# A helical minibinder against ThiamineS protein

Target, ThiamineS protein from Eubacteriales: MQIKIKVTGLLTEYFPVGKGILPLHIEKPLTIKEILKLIPLSHELVMTVLVNGQRQDLSYIPPDEAEIVLISPLAGG

Starting minibinder, 84 residues: SAEAERRLRRRALLERFEATFRRFARAIQAGEDLEEILRDFKREAREALAEIEPDPPGEKLRAKADGLIGWGENVVRKRRAERQ

The predicted pose of the binder on its target:
């Protein structure tokens, strides 16, 4: 299945992929926490997770084709 | 002008908040204690925000500080729970 991870704000400093967008292929459904273990970003740096625009916790299992937005403290403005 | 000075003051304070987040991030990655950083930031933010106009830009800046504090407290709380 395929998902897209997007970072905003200060998190872009810790996720060095140029545009802050990572398409990711996973072999099976995973929780947000498990998905974050696949990238070089500590989940503790993330304040809020949006999946397809809806706030979710780390135990949520996103559907196929989901857009996952990782939001840092100080976001907005 | 007075308006320009207020904008510069808000920008400078936002940059200090961002620097605090980077200190948190480094400490998190190093497995270091966050409580002193959080305590110092709470005190500094309260003092600095007292000088910021309570207009919409100033309220937004206060909300950012509250968000950073809330996030830091949550990290500290989770780490304490994991040690027990």
């Amino acid at each position: 299945m395929q998902i897209k991870i997007k970072v905003t704000g200060l998190l872009t400093e810790y996720f060095p992929v140029g545009k802050g967008i990572l398409p990711l292929h996973i072999e099976k459904p995973l929780t947000i926490k498990e998905i974050l273990k696949l990238i070089p970003l500590s989940h503790e740096l993330v304040m809020t997770v949006l999946v397809n625009g809806q706030r979710q916790d780390l135990s949520y299992i996103p559907p196929d084709e989901a857009e996952i937005v990782l939001i840092s403290p100080l976001a907005g403005g | 002008s007075a308006e320009a000075e207020r904008r510069l003051r808000r920008r400078a304070l936002l940059e200090r908040f961002e620097a605090t987040f980077r200190r948190f991030a480094r400490a998190i990655q190093a497995g270091e204690d966050l409580e002193e950083i959080l305590r110092d930031f709470k005190r500094e933010a309260r003092e600095a925000l007292a000088e910021i106009e309570p207009d919409p830009p100033g309220e937004k800046l206060r909300a950012k500080a509250d968000g950073l504090i809330g996030w830091g407290e949550n990290v500290v709380r989770k780490r304490r729970a994991e040690r027990q």

The target site combines a hydrophobic patch (L10, Y14, L45, M47, P73 and L74) with exposed backbone groups and the acidic E13 and E44. The binder meets it with F17, E18, F21, R22, A25 and I28 on helix 1, and K60, K64, L68, W71 and R79 on helix 3.

All structures and outcomes here are computed predictions, not laboratory measurements. Each variant mutates the best design so far, initially the starting binder, and is compared with it.

## Where the two helices meet the target

What does G67→I + V75→Y do on helix 3?

It is predicted to diminish binding sharply. Binder G67 only grazes target M47, and binder V75 only grazes target E44. With both enlarged, the binder has no reliable modelled position. Crowding is a plausible cause, but either mutation could be responsible.

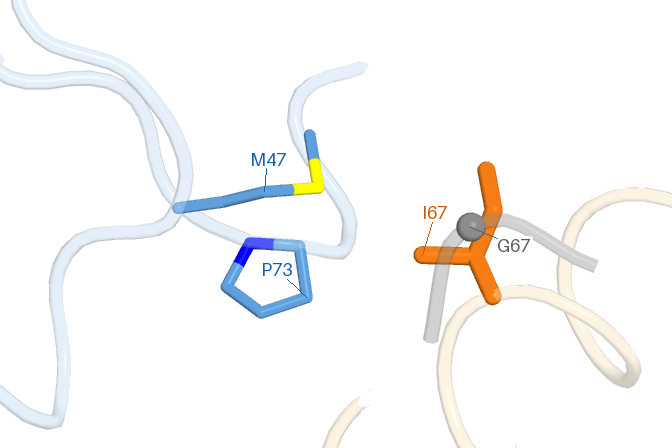
G67→I near target M47 and P73, with the old side chain gray, the new one orange and target residues blue. The close-ups each come from a single predicted structure, whose polar contacts are dashed; a bond that most other predictions lack is treated as absent in the text.

How does F17→T + E18→W fare on helix 1?

The pair is predicted to diminish binding. Both original residues lie against target L74, and binder E18 also reaches target L10. The variant yields no trustworthy complex, so the effect of shrinking one side chain cannot be separated from that of enlarging its neighbour.

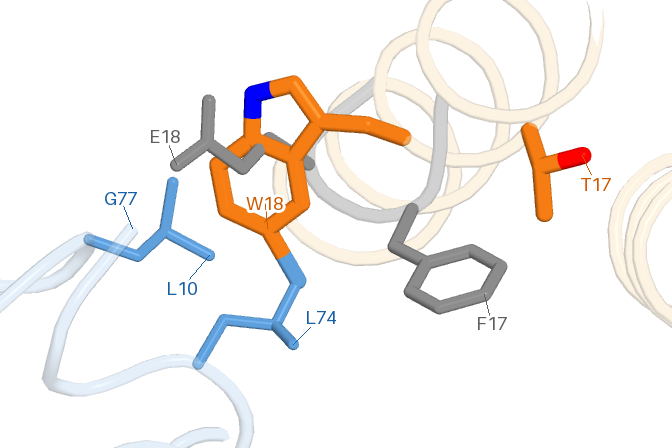
F17→T + E18→W beside target L10, L74 and G77.

What follows from A25→S + W71→R + R79→E?

Predicted binding diminishes greatly, and the binder's placement becomes uncertain. Originally, binder A25 touches target Y14 and L45. Binder W71 covers target L45, M47 and P73 and hydrogen-bonds to the backbone of target E44, whose side chain pairs with binder R79. Polar groups on the hydrophobic patch and an acid facing an acid could both contribute.

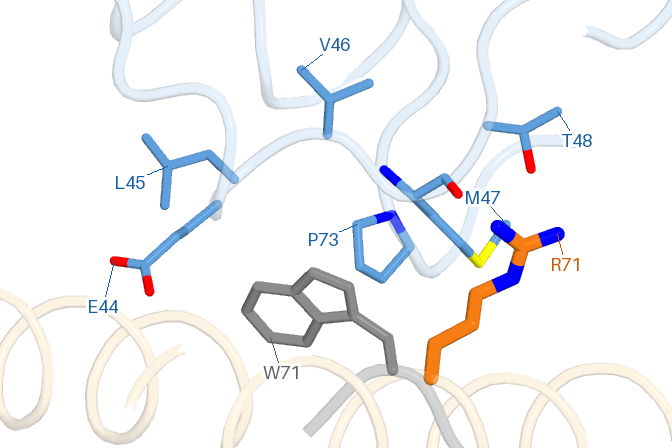
W71→R, with the variant laid onto the earlier design's pose, among target E44, L45, V46, M47, T48 and P73.

What is the effect of F17→I + R79→A, one mutation on each helix?

This variant is predicted to diminish binding severely, and no dependable arrangement emerges. It removes both the ring resting on target L74 and the charge that forms a salt bridge with target E44. Either loss might matter.

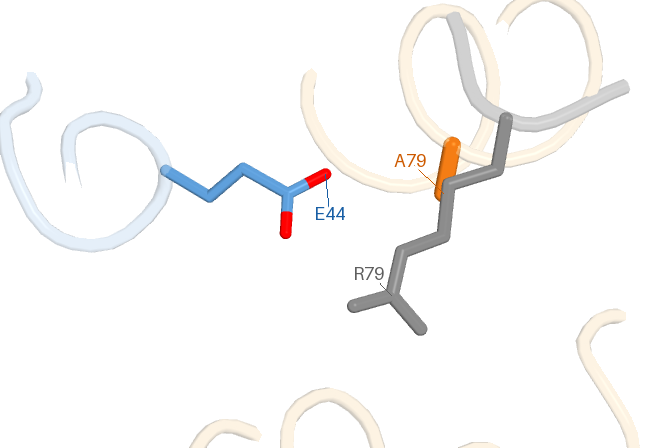
R79→A near target E44, with the variant superimposed on the earlier design's pose.

## Around target L10, P73 and L74

What happens with F21→V in helix 1?

Binding is predicted to diminish steeply. Binder F21 sits against target L10 and P73, whereas the valine variant cannot be placed with confidence. Valine is hydrophobic too, but probably too short to span those residues.

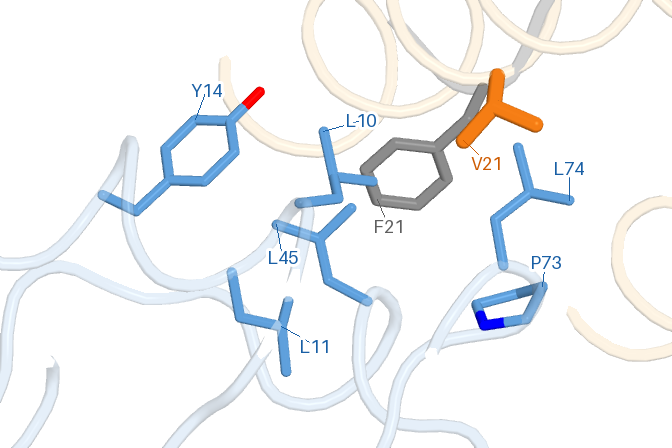
F21→V amid target L10, L11, Y14, L45, P73 and L74.

And with F21→Y?

Tyrosine is predicted to boost binding, and this variant becomes the best design so far. The ring keeps its contacts with target L10 and P73 and gains a hydrogen bond to the backbone of target L45. The added hydroxyl apparently finds a polar partner without giving up aromatic packing.

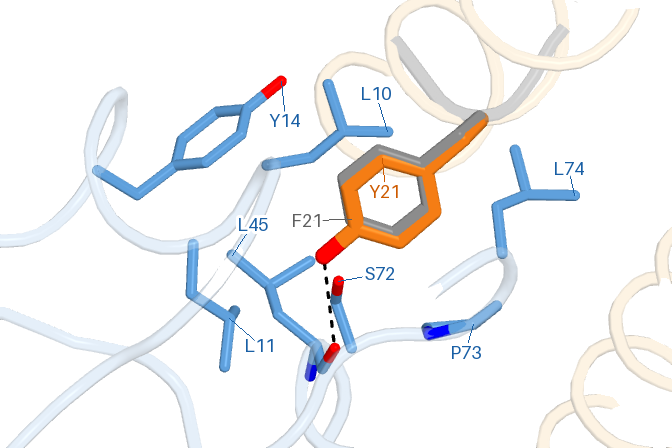
F21→Y amid target L10, L11, Y14, L45, S72, P73 and L74.

With binder Y21 in place, what does F17→I do alone?

It is predicted to diminish binding drastically. Binder F17 leans on target L74, and its replacement leaves no convincing complex. A branched aliphatic side chain seems a poor substitute for the broad ring, which suggests that this mutation could account for much of the earlier F17→I + R79→A result.

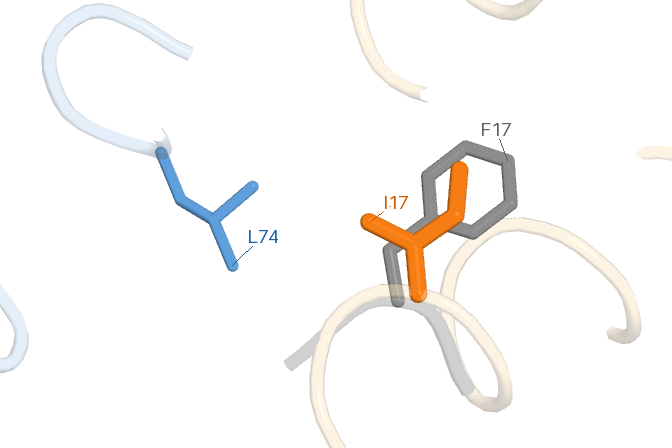
F17→I next to target L74.

How does Y21→M + L68→N compare?

Predicted binding is greatly diminished. Binder M21 touches target P73 and L74 but gives up target L10 and the hydrogen bond to target L45. On helix 3, N68 keeps target P73 and loses target L74.

Binder F17, E18 and A25 also lose their respective contacts with target L74, L10 and Y14. Binder Q29 gains packing with target Y14 and hydrogen bonds to the target backbone at P40 and S42, apparently too little to compensate.

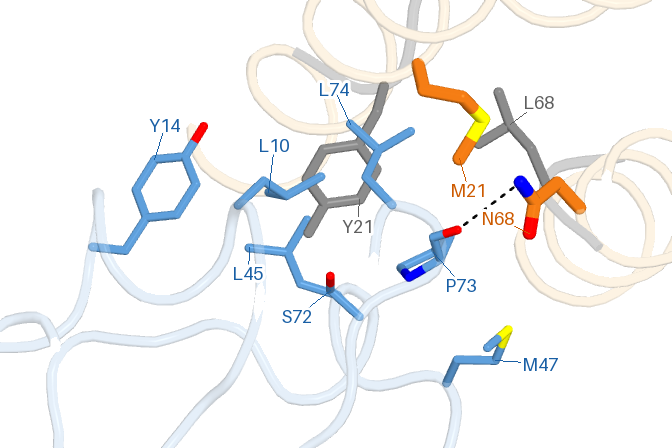
Y21→M + L68→N with target L10, Y14, L45, M47, S72, P73 and L74.

What comes of exchanging aromatic rings in Y21→F + W71→F?

Together they are predicted to diminish binding. Both rings keep their hydrophobic partners, and binder F71 also lies against target E44. However, position 21 loses its hydrogen bond to the backbone of target L45, and position 71 its bond to that of target E44. Undoing the favorable tyrosine mutation may be explanation enough; the share of W71→F is not isolated.

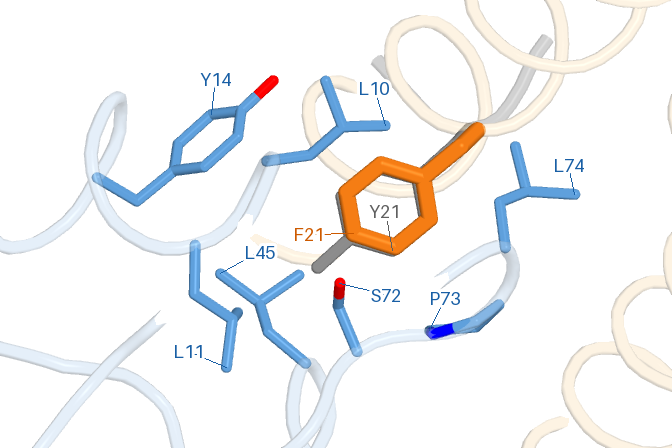
Y21→F surrounded by target L10, L11, Y14, L45, S72, P73 and L74.

What does E18→L do on helix 1?

Leucine is predicted to diminish binding. It touches target L10 and L74 just as glutamate does, so the contacts do not explain the result. One possibility is that this position suits a flexible chain whose polar tip can stay in water.

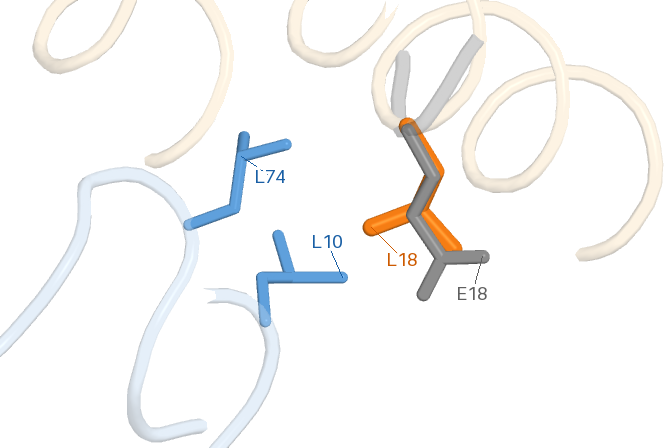
E18→L beside target L10 and L74.

How does the binder respond to E18→K + G67→E + K78→E?

The combination is predicted to boost binding, and all three mutations are carried forward. Binder K18 retains the contacts with target L10 and L74. On helix 3, E67 packs against target M47, which glycine hardly reached, and hydrogen-bonds to the backbone of target L74. Binder V75 now settles against target E44, while position 78 has no lasting contact before or after.

The new interactions at position 67 offer a likely explanation, though no mutation here is tested alone.

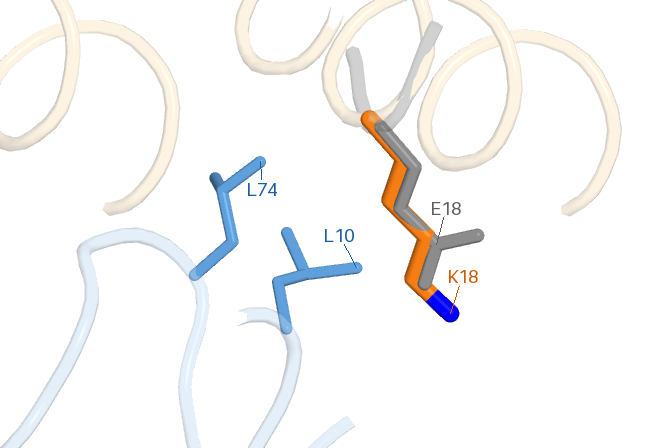
E18→K beside target L10 and L74.

## Around target E13, Y14 and E44

What is the result of A25→S + I28→V + E67→Y?

Binding is predicted to diminish heavily, with no credible placement of the binder. Beforehand, binder A25 touches target Y14, binder I28 meets target E44 and L45, and binder E67 engages target M47 and the L74 backbone. Added polarity at 25, shorter reach at 28 and a bulky ring at 67 are all possible causes.

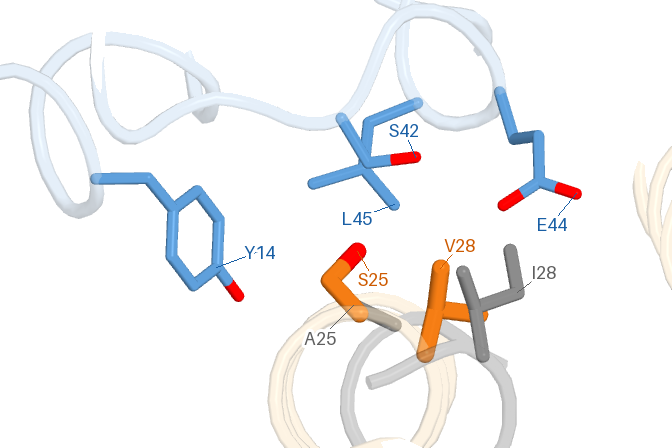
A25→S + I28→V near target Y14, S42, E44 and L45.

What does R22→H change on helix 1?

Predicted binding stays about the same, and R22 is kept. Histidine trades the salt bridge with target E13 for packing against target L10 and Y14 and a hydrogen bond to that tyrosine. Binder Y21 also gains contact with target S72, and binder Q29 with target Y14. Gains and losses appear to balance.

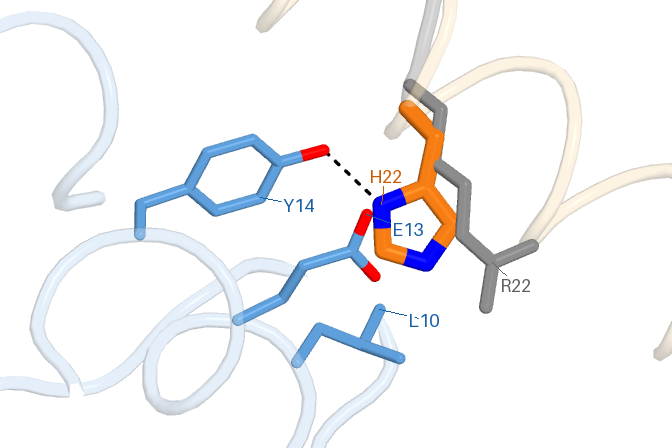
R22→H with target L10, E13 and Y14.

How does V75→A fare on helix 3?

It leaves predicted binding essentially unchanged, so valine stays. Alanine no longer holds the contact with target E44, which suggests that this bit of packing contributes little.

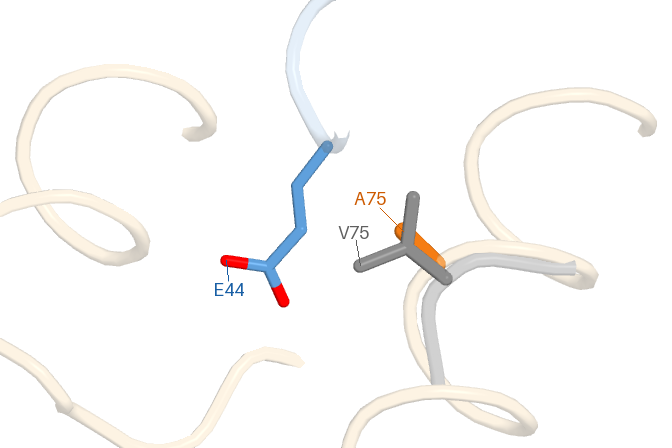
V75→A near target E44.

What happens when helix 1 carries F17→I + R22→N?

The variant is predicted to diminish binding sharply. Binder I17 still touches target L74, and binder N22 replaces the salt bridge to target E13 with a hydrogen bond to target Y14.

Binder Y21 and Q29 pick up target S72 and L45, respectively. Meanwhile, binder K18 loses target L74, binder L68 loses target P73, and binder K64 loses its hydrogen bond to the backbone of target A75. Given its effect alone, F17→I is the likelier culprit: merely touching target L74 seems insufficient.

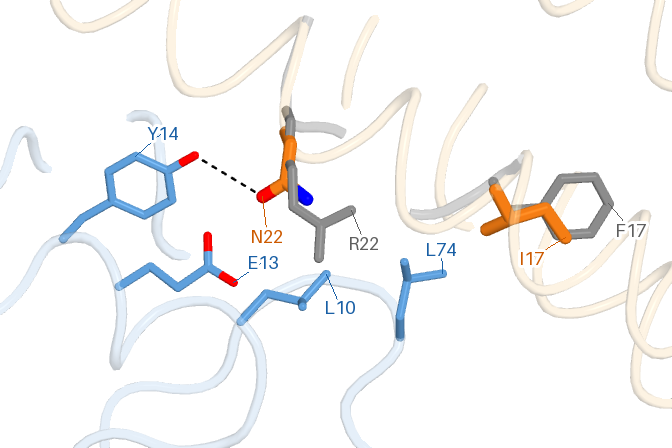
F17→I + R22→N with target L10, E13, Y14 and L74.

What about K18→W + A25→F on the same helix?

These mutations are predicted to diminish binding greatly, and the complex cannot be modelled reliably. Large rings replace a flexible lysine against target L10 and L74 and a small alanine against target Y14. There may be too little room at either position, or at both.

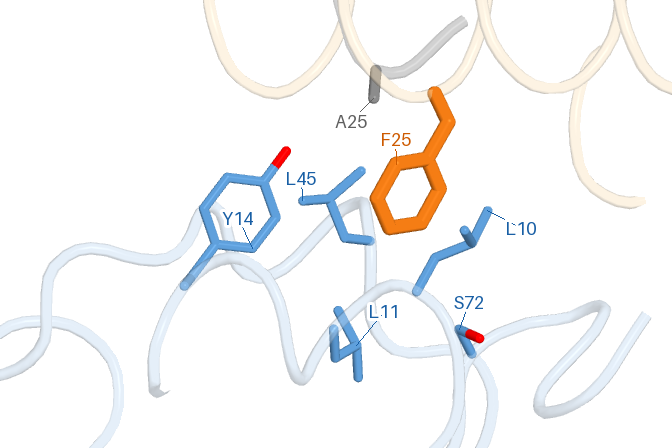
A25→F among target L10, L11, Y14, L45 and S72.

## Around target L45 and M47

What effect does I28→M have, farther along helix 1?

It makes no appreciable difference to predicted binding, and I28 remains. Methionine meets the same target residues, E44 and L45, while binder Y21 adds packing with target L45 and binder R79 with target E44. Either hydrophobic shape seems to fit here.

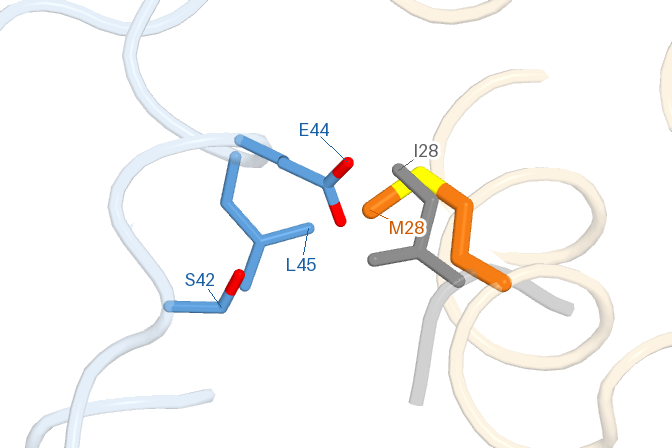
I28→M beside target S42, E44 and L45.

What does E59→R + W71→F do on helix 3?

The pair is predicted to boost binding, and both mutations join the best design so far. Binder F71 gives up tryptophan's hydrogen bond to the backbone of target E44 but packs against target E44, L45, M47 and P73. Position 59 makes no sustained target contact in either form. Elsewhere, binder Q29 reaches target Y14, binder E67 reaches target P73, and binder E82 forms a salt bridge with target K33.

The smaller ring may let the helices settle differently, or the charge reversal may act indirectly. In either case, the tryptophan hydrogen bond looks dispensable, pointing to Y21→F as the likelier liability in Y21→F + W71→F.

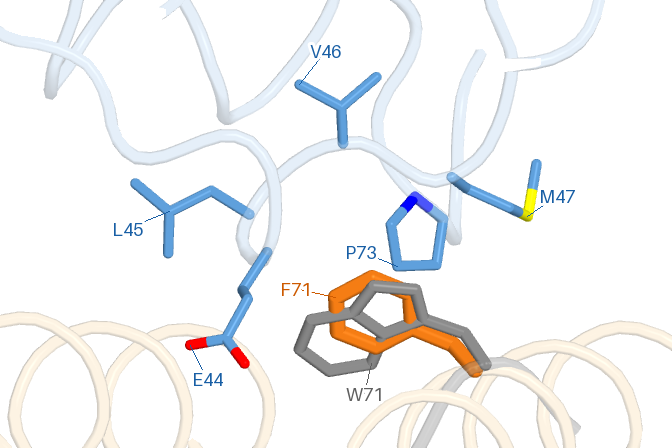
W71→F among target E44, L45, V46, M47 and P73.

How does Y21→T + F71→S compare?

Predicted binding diminishes severely, leaving no well-defined complex. Binder Y21 had linked target L10, P73 and the L45 backbone, while binder F71 covered target E44, L45, M47 and P73. Short polar side chains probably leave much of this surface uncovered.

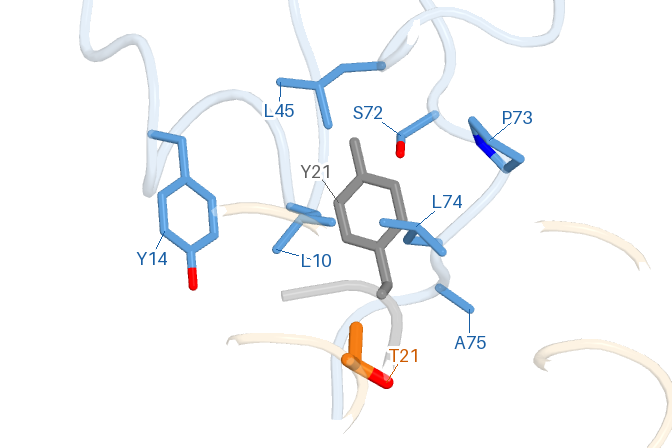
Y21→T amid target L10, Y14, L45, S72, P73, L74 and A75.

## The whole interface

The best design overall is: SAEAERRLRRRALLERFKATYRRFARAIQAGEDLEEILRDFKREAREALAEIEPDPPGRKLRAKADELIGFGENVVRERRAERQ

It carries E18→K + F21→Y + E59→R + G67→E + W71→F + K78→E, which together are predicted to boost binding greatly over the start. Its interface is modelled with confidence.

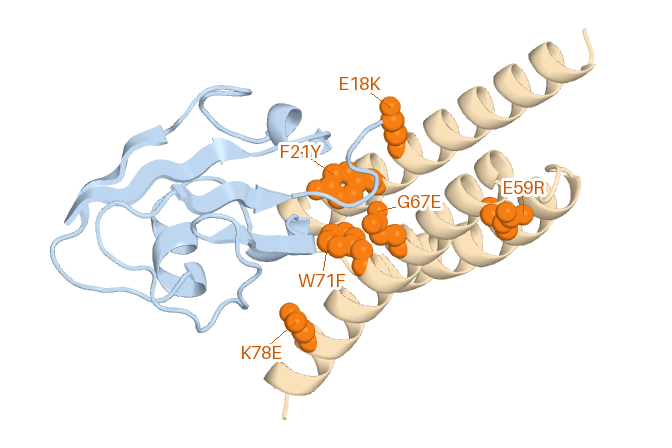
The final complex, with the target pale blue, the binder pale orange and side chains that differ from the start as orange spheres.

The predictions favor aromatic side chains around target P73 and L74: phenylalanine at binder position 17, tyrosine at 21, where it also bonds to the backbone of target L45, and a ring at 71, phenylalanine in the best design.

Around these, the favored binder has lysine at 18, a small alanine at 25, leucine at 68, and glutamate at 67 reaching the target backbone, although support for each comes from combined mutations. Binder R22, R79 and E82 pair with target E13, E44 and K33. There is latitude for histidine at binder position 22, methionine at 28 and alanine at 75.

The predictions argue against isoleucine at binder position 17, valine at 21 and leucine at 18. They also disfavor combinations that put bulky hydrophobic groups at 18, 25 or 67, or non-aromatic polar ones at 17, 21, 68 or 71.